# Designing an antibody Fv against a DUF2218 protein

The target is a DUF2218 domain-containing protein from Alphaproteobacteria.

Target sequence: MNPAQSDVATPHASRYLSQLLKHFAHKLPVEMEEGSGRIAFPAGVCSLAAEPDVLHMRVDAVDDAECGRLMNVVERHLVRFAFRETLSVDWRTAAWSTEP

Starting heavy chain (HC) and light chain (LC), each numbered sequentially: VH: EVQLVESGGGLVQPGGSLRLSCAASGFGDRFPYLHWVRQSPGKGLEWVARIRFGTGAKRYADSVKGRFTISADTSKNTAYLQMNSLRAEDTAIYYCSRVANPNWPSFAYWGQGTLVTVSS VL: DIQMTQSPILLSASVGDRVTITCRASQDIGLALAWYQQRTNGSPRLLIYSASRLASGVPSRFSGSRSGTDFTLTISSLQPEDIADYYCQQDLRFRATFGAGTKVEIK

The predicted pose of the binder on its target:
Amino acid sequence: MNPAQSDVATPHASRYLSQLLKHFAHKLPVEMEEGSGRIAFPAGVCSLAAEPDVLHMRVDAVDDAECGRLMNVVERHLVRFAFRETLSVDWRTAAWSTEP
Amino acid sequence: EVQLVESGGGLVQPGGSLRLSCAASGFGDRFPYLHWVRQSPGKGLEWVARIRFGTGAKRYADSVKGRFTISADTSKNTAYLQMNSLRAEDTAIYYCSRVANPNWPSFAYWGQGTLVTVSS
Amino acid sequence: DIQMTQSPILLSASVGDRVTITCRASQDIGLALAWYQQRTNGSPRLLIYSASRLASGVPSRFSGSRSGTDFTLTISSLQPEDIADYYCQQDLRFRATFGAGTKVEIK
Repeated sequence: MNPAQSDVATPHASRYLSQLLKHFAHKLPVEMEEGSGRIAFPAGVCSLAAEPDVLHMRVDAVDDAECGRLMNVVERHLVRFAFRETLSVDWRTAAWSTEP
Repeated sequence: EVQLVESGGGLVQPGGSLRLSCAASGFGDRFPYLHWVRQSPGKGLEWVARIRFGTGAKRYADSVKGRFTISADTSKNTAYLQMNSLRAEDTAIYYCSRVANPNWPSFAYWGQGTLVTVSS
Repeated sequence: DIQMTQSPILLSASVGDRVTITCRASQDIGLALAWYQQRTNGSPRLLIYSASRLASGVPSRFSGSRSGTDFTLTISSLQPEDIADYYCQQDLRFRATFGAGTKVEIK
């Protein structure tokens, strides 16, 4: 699956967003805006958006293998930051558009 | 079908104001972001502002910050751009545009544009 | 801001020619690059997103590629309807920035 998307239910989406962006900013180009952000990986891009009860994550990569790697990288860091709760991280193939 | 329709453009003197509207129709699902992008002979394509429906979160280009205000009426599926203290360099065709992903600002849908001319 | 340097400014080619347009980002943007077509009196139309992915309804003669911070739009066989201006755009930063454009014409 590439691109891939996961909508993670959590009341702490904004905090996890900030933690993810700050962590990757050490080595990678990162853009952070109010409630959203993007990480430029060598083989792809991760887009993040926080709403009050959900963290939206999207990975787009050069191929399926790299997409799988980036999904795993982002998920492992998210789960590590979420040490006080158990998150359900389910990935699916992402459409370019939320419509038609 | 998906449609974006801009309106409210016109001729205005420097220092004047205009309010642009962007009506969205034909979207089956909610879309989180609506953008304004303008195009002029001098500067080409330039992103102006965005609003996230639901949260009301807003961003502006530095060239318009403090002068322009983006807003939305979610009950009407419509966004607005209030343009104050207009300058000659604001003369452009103003497009509204939509992205499919909350964080992916590739502009998949564009309106027809509305012309704003700022001239004495 | 991330600057997008687009070349050439003007491209004249014959129907059937393979044409390429180049866009360079001033910094690493990963795959966060889109290409747009704009015909005379038209609105921009998304052709390519994520550097190489065709948008819906775009003919397969269009393709995009990336080498580091250099991005290329290729039309494998130029058609008369491809006369237009073409723009690249970085979408890594929320302050989207565009290349200055390439005018493609038939000679």

All structures and binding effects here are predicted by computer, and none has been measured.

## The heavy-chain loops

What happens with phenylalanine in place of HC Tyr33 and leucine in place of HC Pro102?

Predicted affinity rises, and this candidate becomes the baseline on which the next is built and judged. The leucine rests against target His56, where proline had no lasting partner, while phenylalanine only grazes target Ser36, as tyrosine did. HC Trp104 also gains target Ser47. Added packing may explain the improvement, though neither change is tested alone.

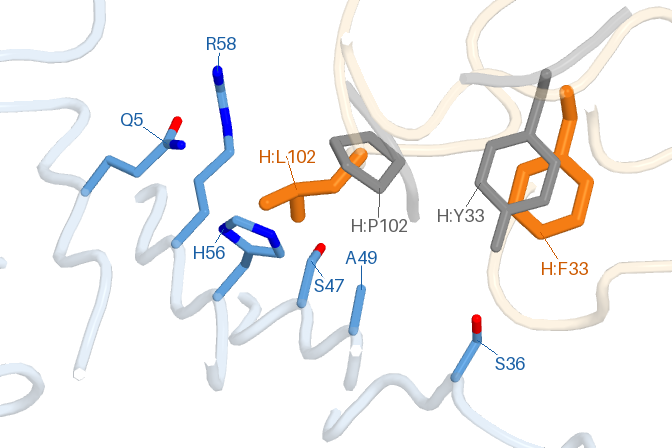
Leucine in place of HC Pro102 and phenylalanine in place of HC Tyr33 near target His56 and Ser36, with old side chains gray, new ones orange and target residues blue. These views use one predicted model apiece and draw its polar contacts as dashes; the text counts only contacts that most of the models share.

## The light-chain surface

How does tryptophan in place of LC Tyr49 fare with serine in place of LC Phe94?

The candidate is predicted to bind worse, so the baseline stays. Tryptophan reaches target Pro3, Arg58 and Trp96. Serine hydrogen-bonds to target Glu31 and Glu33 but gives up phenylalanine's packing against Glu31 and Ser36. Hydrogen bonds that compete with water may not repay the lost ring.

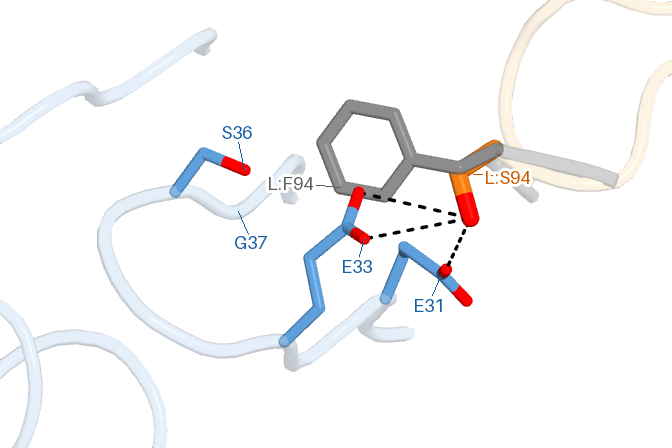
Serine in place of LC Phe94, near target Glu31, Glu33 and Ser36.

What about glutamate in place of LC Leu31 and valine in place of LC Ala32?

Predicted affinity falls sharply, and no reliable binding arrangement emerges. Leucine lay against target Gly44 and Val62, and alanine brushed target Val45. Charge or extra bulk may be unwelcome on this nonpolar patch.

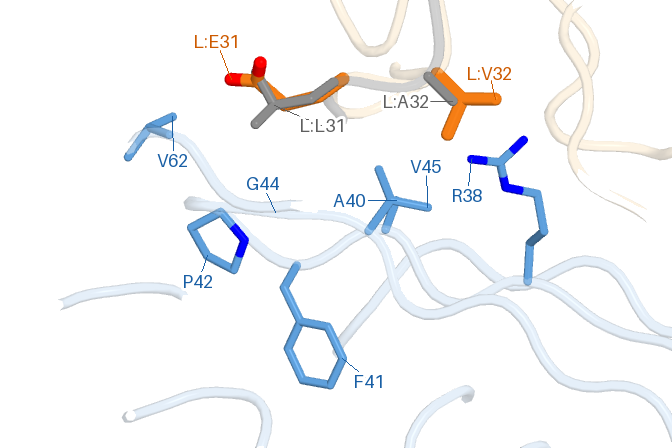
Glutamate in place of LC Leu31 and valine in place of LC Ala32, overlaid on the earlier pose near target Gly44, Val45 and Val62.

What follows from phenylalanine in place of LC Tyr49 and isoleucine in place of LC Leu92?

Predicted binding is greatly reduced, and the pose becomes uncertain. Tyrosine only skimmed target Asp60, and leucine lightly touched target Pro29, Glu31, Arg38 and Ala40. Such faint contacts do not explain the loss.

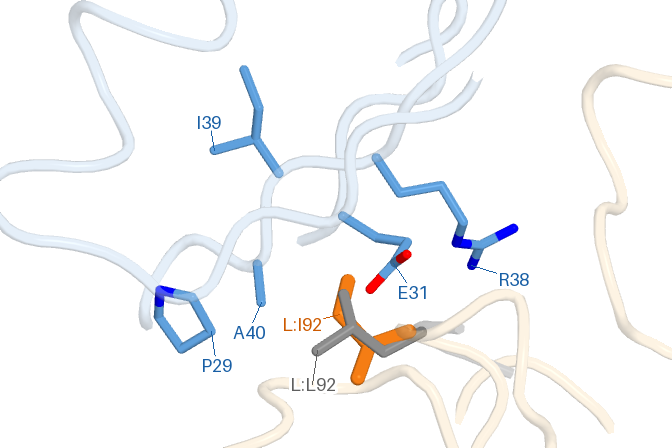
Isoleucine in place of LC Leu92, near target Pro29, Arg38 and Ala40.

## CDR-H3 and its neighbouring loops

How does the design respond to valine in place of HC Pro105 and aspartate in place of LC Leu31?

It underperforms badly in silico, without a dependable pose. Proline made little contact with target Arg38 but may have shaped its loop. Aspartate, like glutamate earlier, brings charge to where leucine met target Gly44 and Val62.

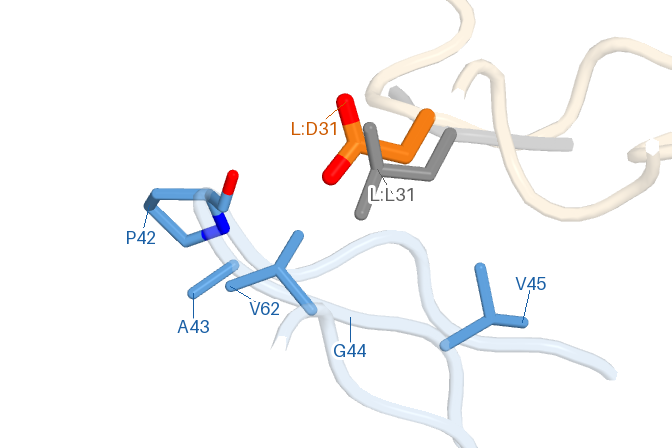
Aspartate in place of LC Leu31, near target Gly44 and Val62.

And serine in place of HC Leu102, with tyrosine in place of LC Leu92?

This candidate is predicted to bind far worse and cannot be placed with confidence. Serine may be too small to keep leucine's contact with target His56, or tyrosine may crowd the surface around target Arg38.

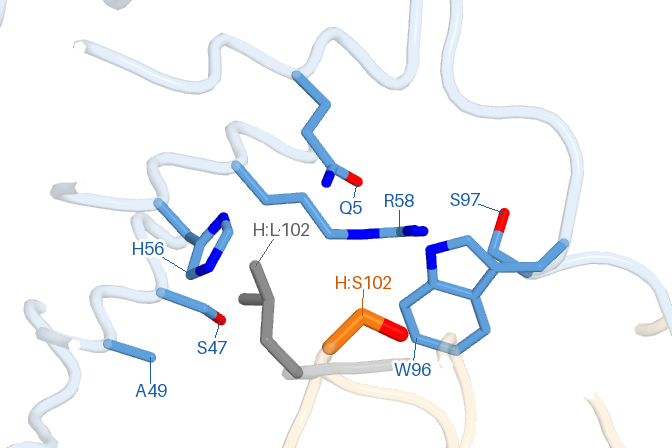
Serine in place of HC Leu102, overlaid on the earlier pose near target Ser47 and His56.

What does glycine in place of HC Trp104 do alongside aspartate in place of LC Leu31?

Predicted affinity falls steeply, leaving the pose unresolved. Glycine removes the broad ring that covered target Arg38 and Ser47, while aspartate again replaces a hydrophobic contact. Either could be responsible.

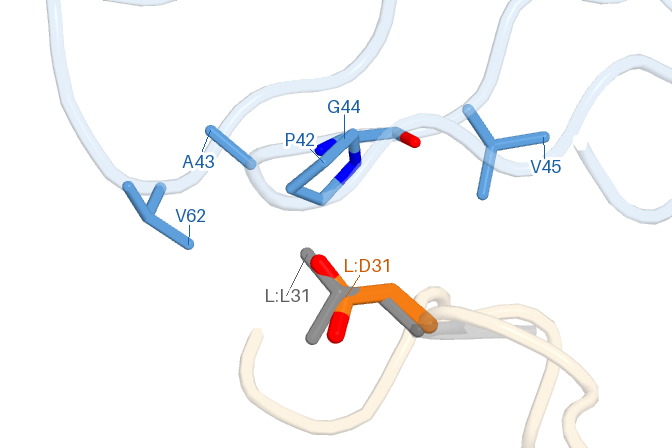
Aspartate in place of LC Leu31, beside target Ala43, Gly44 and Val62.

What comes of tryptophan in place of HC Arg59 and tyrosine in place of HC Leu102?

Predicted binding is essentially unchanged, and neither change is kept. Tryptophan trades arginine's salt bridge with target Glu33 for a hydrogen bond, and tyrosine takes over the packing against target His56. Keeping both partners plausibly accounts for the tie.

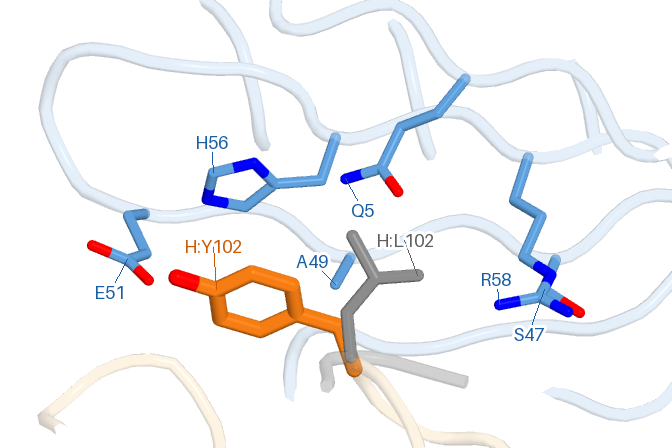
Tyrosine in place of HC Leu102, near target Ala49 and His56.

How about tyrosine in place of HC Phe31 and arginine in place of HC Pro105?

Predicted binding is reduced, with no trustworthy pose. Phenylalanine had no stable contact to lose. Arginine might be repelled by target Arg38, or the loop might miss proline's rigidity, as it may have with valine.

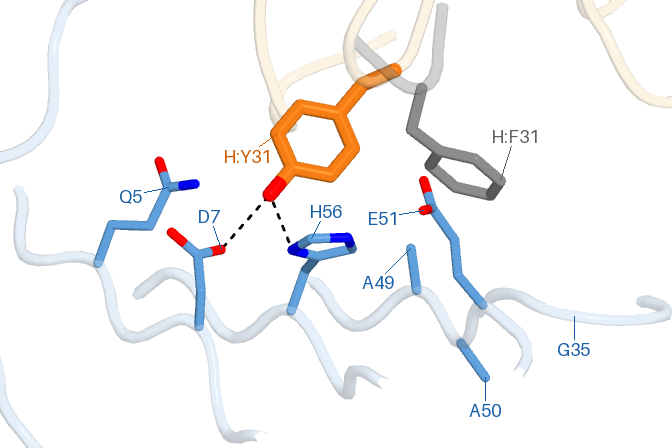
Tyrosine in place of HC Phe31, shown with target Asp7, Glu51 and His56.

## Around target Ala40 and Trp96

What is the effect of tyrosine in place of LC Gly30?

The candidate outperforms the baseline in silico and replaces it. Glycine hardly reached target Ala40, whereas tyrosine lies against target Pro29, Ala40, Phe41 and Pro42, a nonpolar surface that likely suits its ring. The pose shifts, and LC Leu92 gains a backbone hydrogen bond to target Arg38, although LC Leu31 leaves target Gly44.

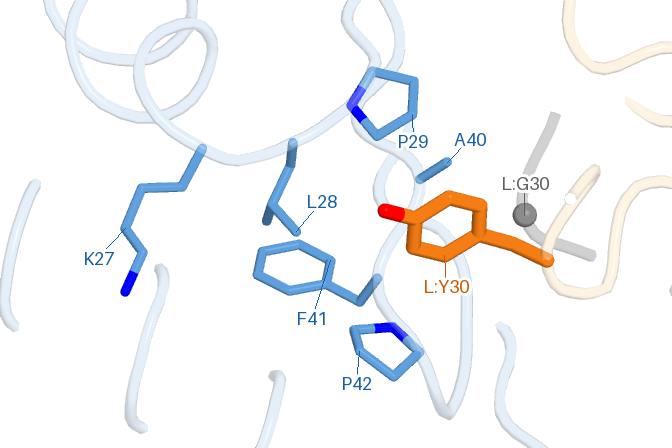
Tyrosine in place of LC Gly30, near target Pro29, Ala40, Phe41 and Pro42.

Where do leucine in place of HC Trp104 and asparagine in place of LC Ala55 lead?

Predicted affinity falls. Leucine keeps target Val45 but loses target Arg38 and Asp60, suggesting that tryptophan's breadth matters. Asparagine preserves alanine's packing against target Trp96 and adds a hydrogen bond to it.

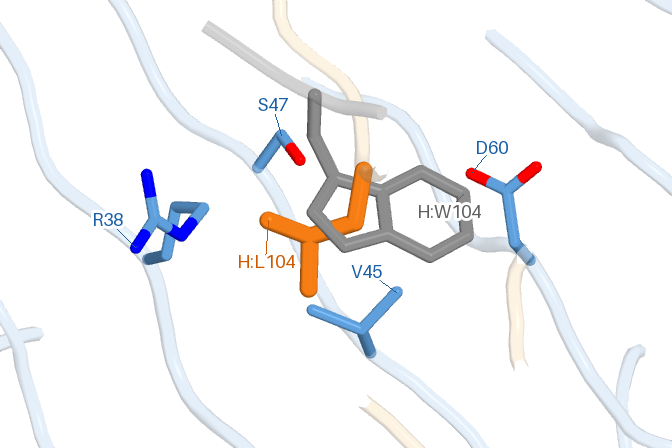
Leucine in place of HC Trp104, near target Arg38, Val45 and Asp60.

What about isoleucine in place of HC Ala108 and glycine in place of LC Asp91?

Predicted binding is greatly improved, and both changes enter the baseline. Isoleucine meets target Thr98, where alanine met target Trp96. Glycine retains the hydrogen bond to target Arg38, which needs only backbone. The pose shifts: HC Arg52 and Leu102 engage target Ser36, and HC Trp104 reaches target Ala40. This reseating may underlie the gain, but neither change can be credited separately.

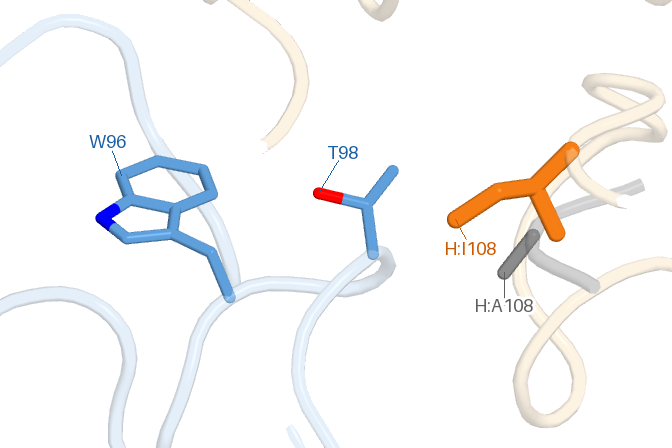
Isoleucine in place of HC Ala108, near target Trp96 and Thr98.

## CDR-L3, CDR-H3 and the surrounding loops

How does leucine in place of LC Phe94 perform?

It underperforms by a wide margin in silico. Phenylalanine's packing and backbone hydrogen bond with target Glu31 give way to packing against target Glu33, and HC Arg59 releases the backbone of target Met32. Together with the serine candidate, this suggests that the aromatic ring matters.

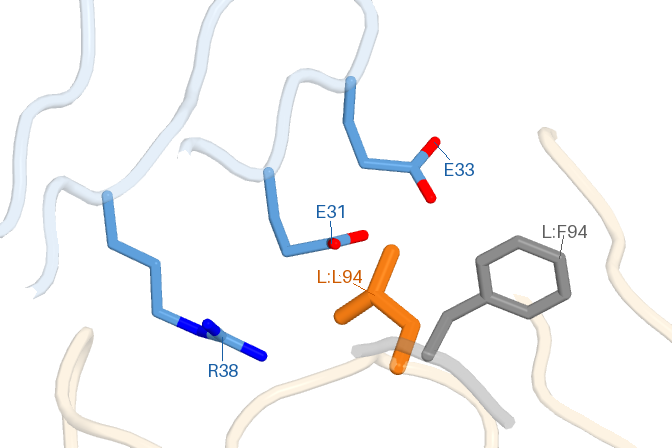
Leucine in place of LC Phe94, near target Glu31 and Glu33.

What happens with leucine in place of HC Asn103?

Predicted affinity falls a long way. Asparagine's hydrogen bond to target Ser97 disappears, and in a shifted pose leucine lies against target Gly44, Val45, Asp60 and Ala61. HC Arg52 and Leu102 both lose target Ser36, so the new packing seems to come at the expense of the wider fit.

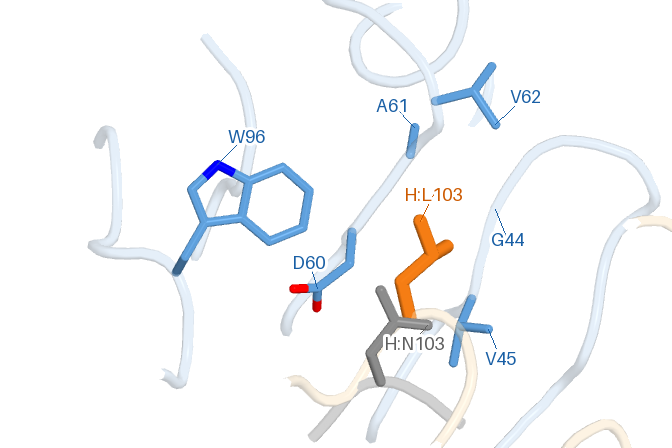
Leucine in place of HC Asn103 near target Val45 and Asp60, with the old binder overlaid on the new pose.

And histidine in place of HC Phe31, with valine in place of LC Leu31?

The candidate is predicted to bind worse. Histidine just brushes target Glu99, while valine keeps target Ala43 and Val62 and adds Gly44. The pose moves, however, and heavy-chain hydrogen bonds to target Ser36 and Met32 break, perhaps outweighing the new contacts.

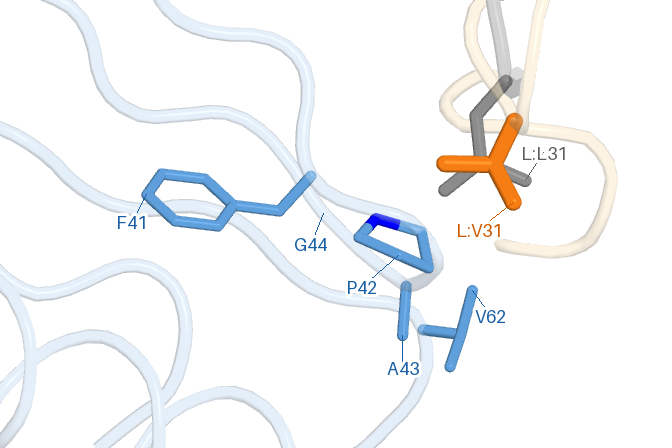
Valine in place of LC Leu31, near target Ala43, Gly44 and Val62.

What results from alanine in place of HC Leu102 and valine in place of HC Trp104?

Predicted binding is much reduced, and no convincing pose remains. Leucine covered target Ser36 and Ala49, and tryptophan spanned target Arg38, Ala40 and Val45. The smaller side chains probably cannot fill that space.

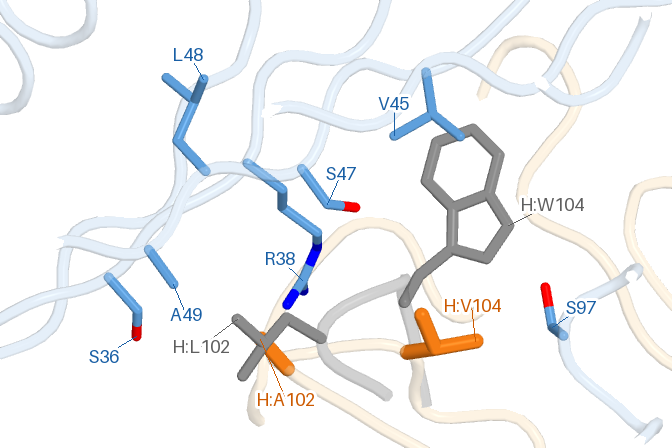
Alanine in place of HC Leu102 and valine in place of HC Trp104, overlaid on the earlier pose near target Ser36, Arg38 and Val45.

How does histidine in place of HC Phe31 combine with leucine in place of HC Asn103?

The pair underperforms severely in silico. Histidine, like phenylalanine, finds no lasting partner. The pose shifts, this time bringing leucine against target Ser47 to Ala49 and His56 to Arg58. The hydrogen bonds to target Ser97 and Ser36 are again lost, as with leucine alone.

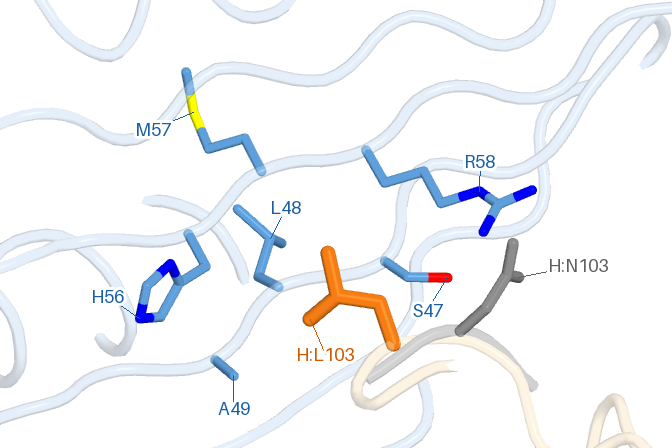
Leucine in place of HC Asn103 near target Ser47 and His56, with the old binder overlaid on the new pose.

What do asparagine in place of HC Thr55 and glutamate in place of HC Ile108 bring?

Predicted affinity falls. Asparagine hydrogen-bonds to the backbone of target Glu34, which threonine only grazed, but glutamate gives up target Thr98, and HC Leu102 leaves target Ser36 and Ala49. The lost packing appears to outweigh the polar gains.

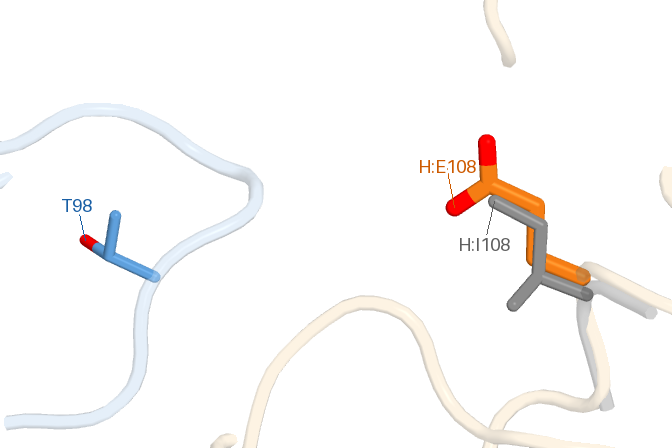
Glutamate in place of HC Ile108, shown with target Thr98.

## The whole interface

Which design comes out best?

It carries HC Phe33, Leu102 and Ile108 with LC Tyr30 and Gly91. It is predicted to bind far better than the starting design, and its interface is modelled with confidence.

Its sequence: VH: EVQLVESGGGLVQPGGSLRLSCAASGFGDRFPFLHWVRQSPGKGLEWVARIRFGTGAKRYADSVKGRFTISADTSKNTAYLQMNSLRAEDTAIYYCSRVANLNWPSFIYWGQGTLVTVSS VL: DIQMTQSPILLSASVGDRVTITCRASQDIYLALAWYQQRTNGSPRLLIYSASRLASGVPSRFSGSRSGTDFTLTISSLQPEDIADYYCQQGLRFRATFGAGTKVEIK

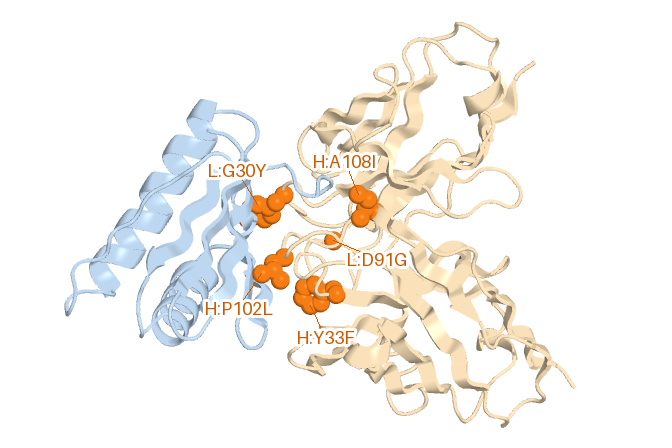
The final complex, with the target pale blue, the binder pale orange and side chains that differ from the start as orange spheres.

What does this target want from a binder?

The predictions favor aromatic rings at LC 30, against the nonpolar patch around target Pro29 and Phe41, and at LC 94, against target Glu31. They also favor asparagine at HC 103, hydrogen-bonded to target Ser97. Single changes support each of these preferences.

Paired changes suggest keeping tryptophan at HC 104 across target Arg38, Ala40 and Val45, a sizeable hydrophobic side chain at HC 102, proline at HC 105, and leucines at LC 31 and 92. Isoleucine at HC 108 and glycine at LC 91 are favored together, with the light-chain backbone holding target Arg38.

The predictions argue against acidic residues at LC 31 or HC 108, small side chains at HC 102 or 104, and leucine at LC 94 or HC 103. Extra contacts at one position appear to help only when the rest of the interface stays well seated.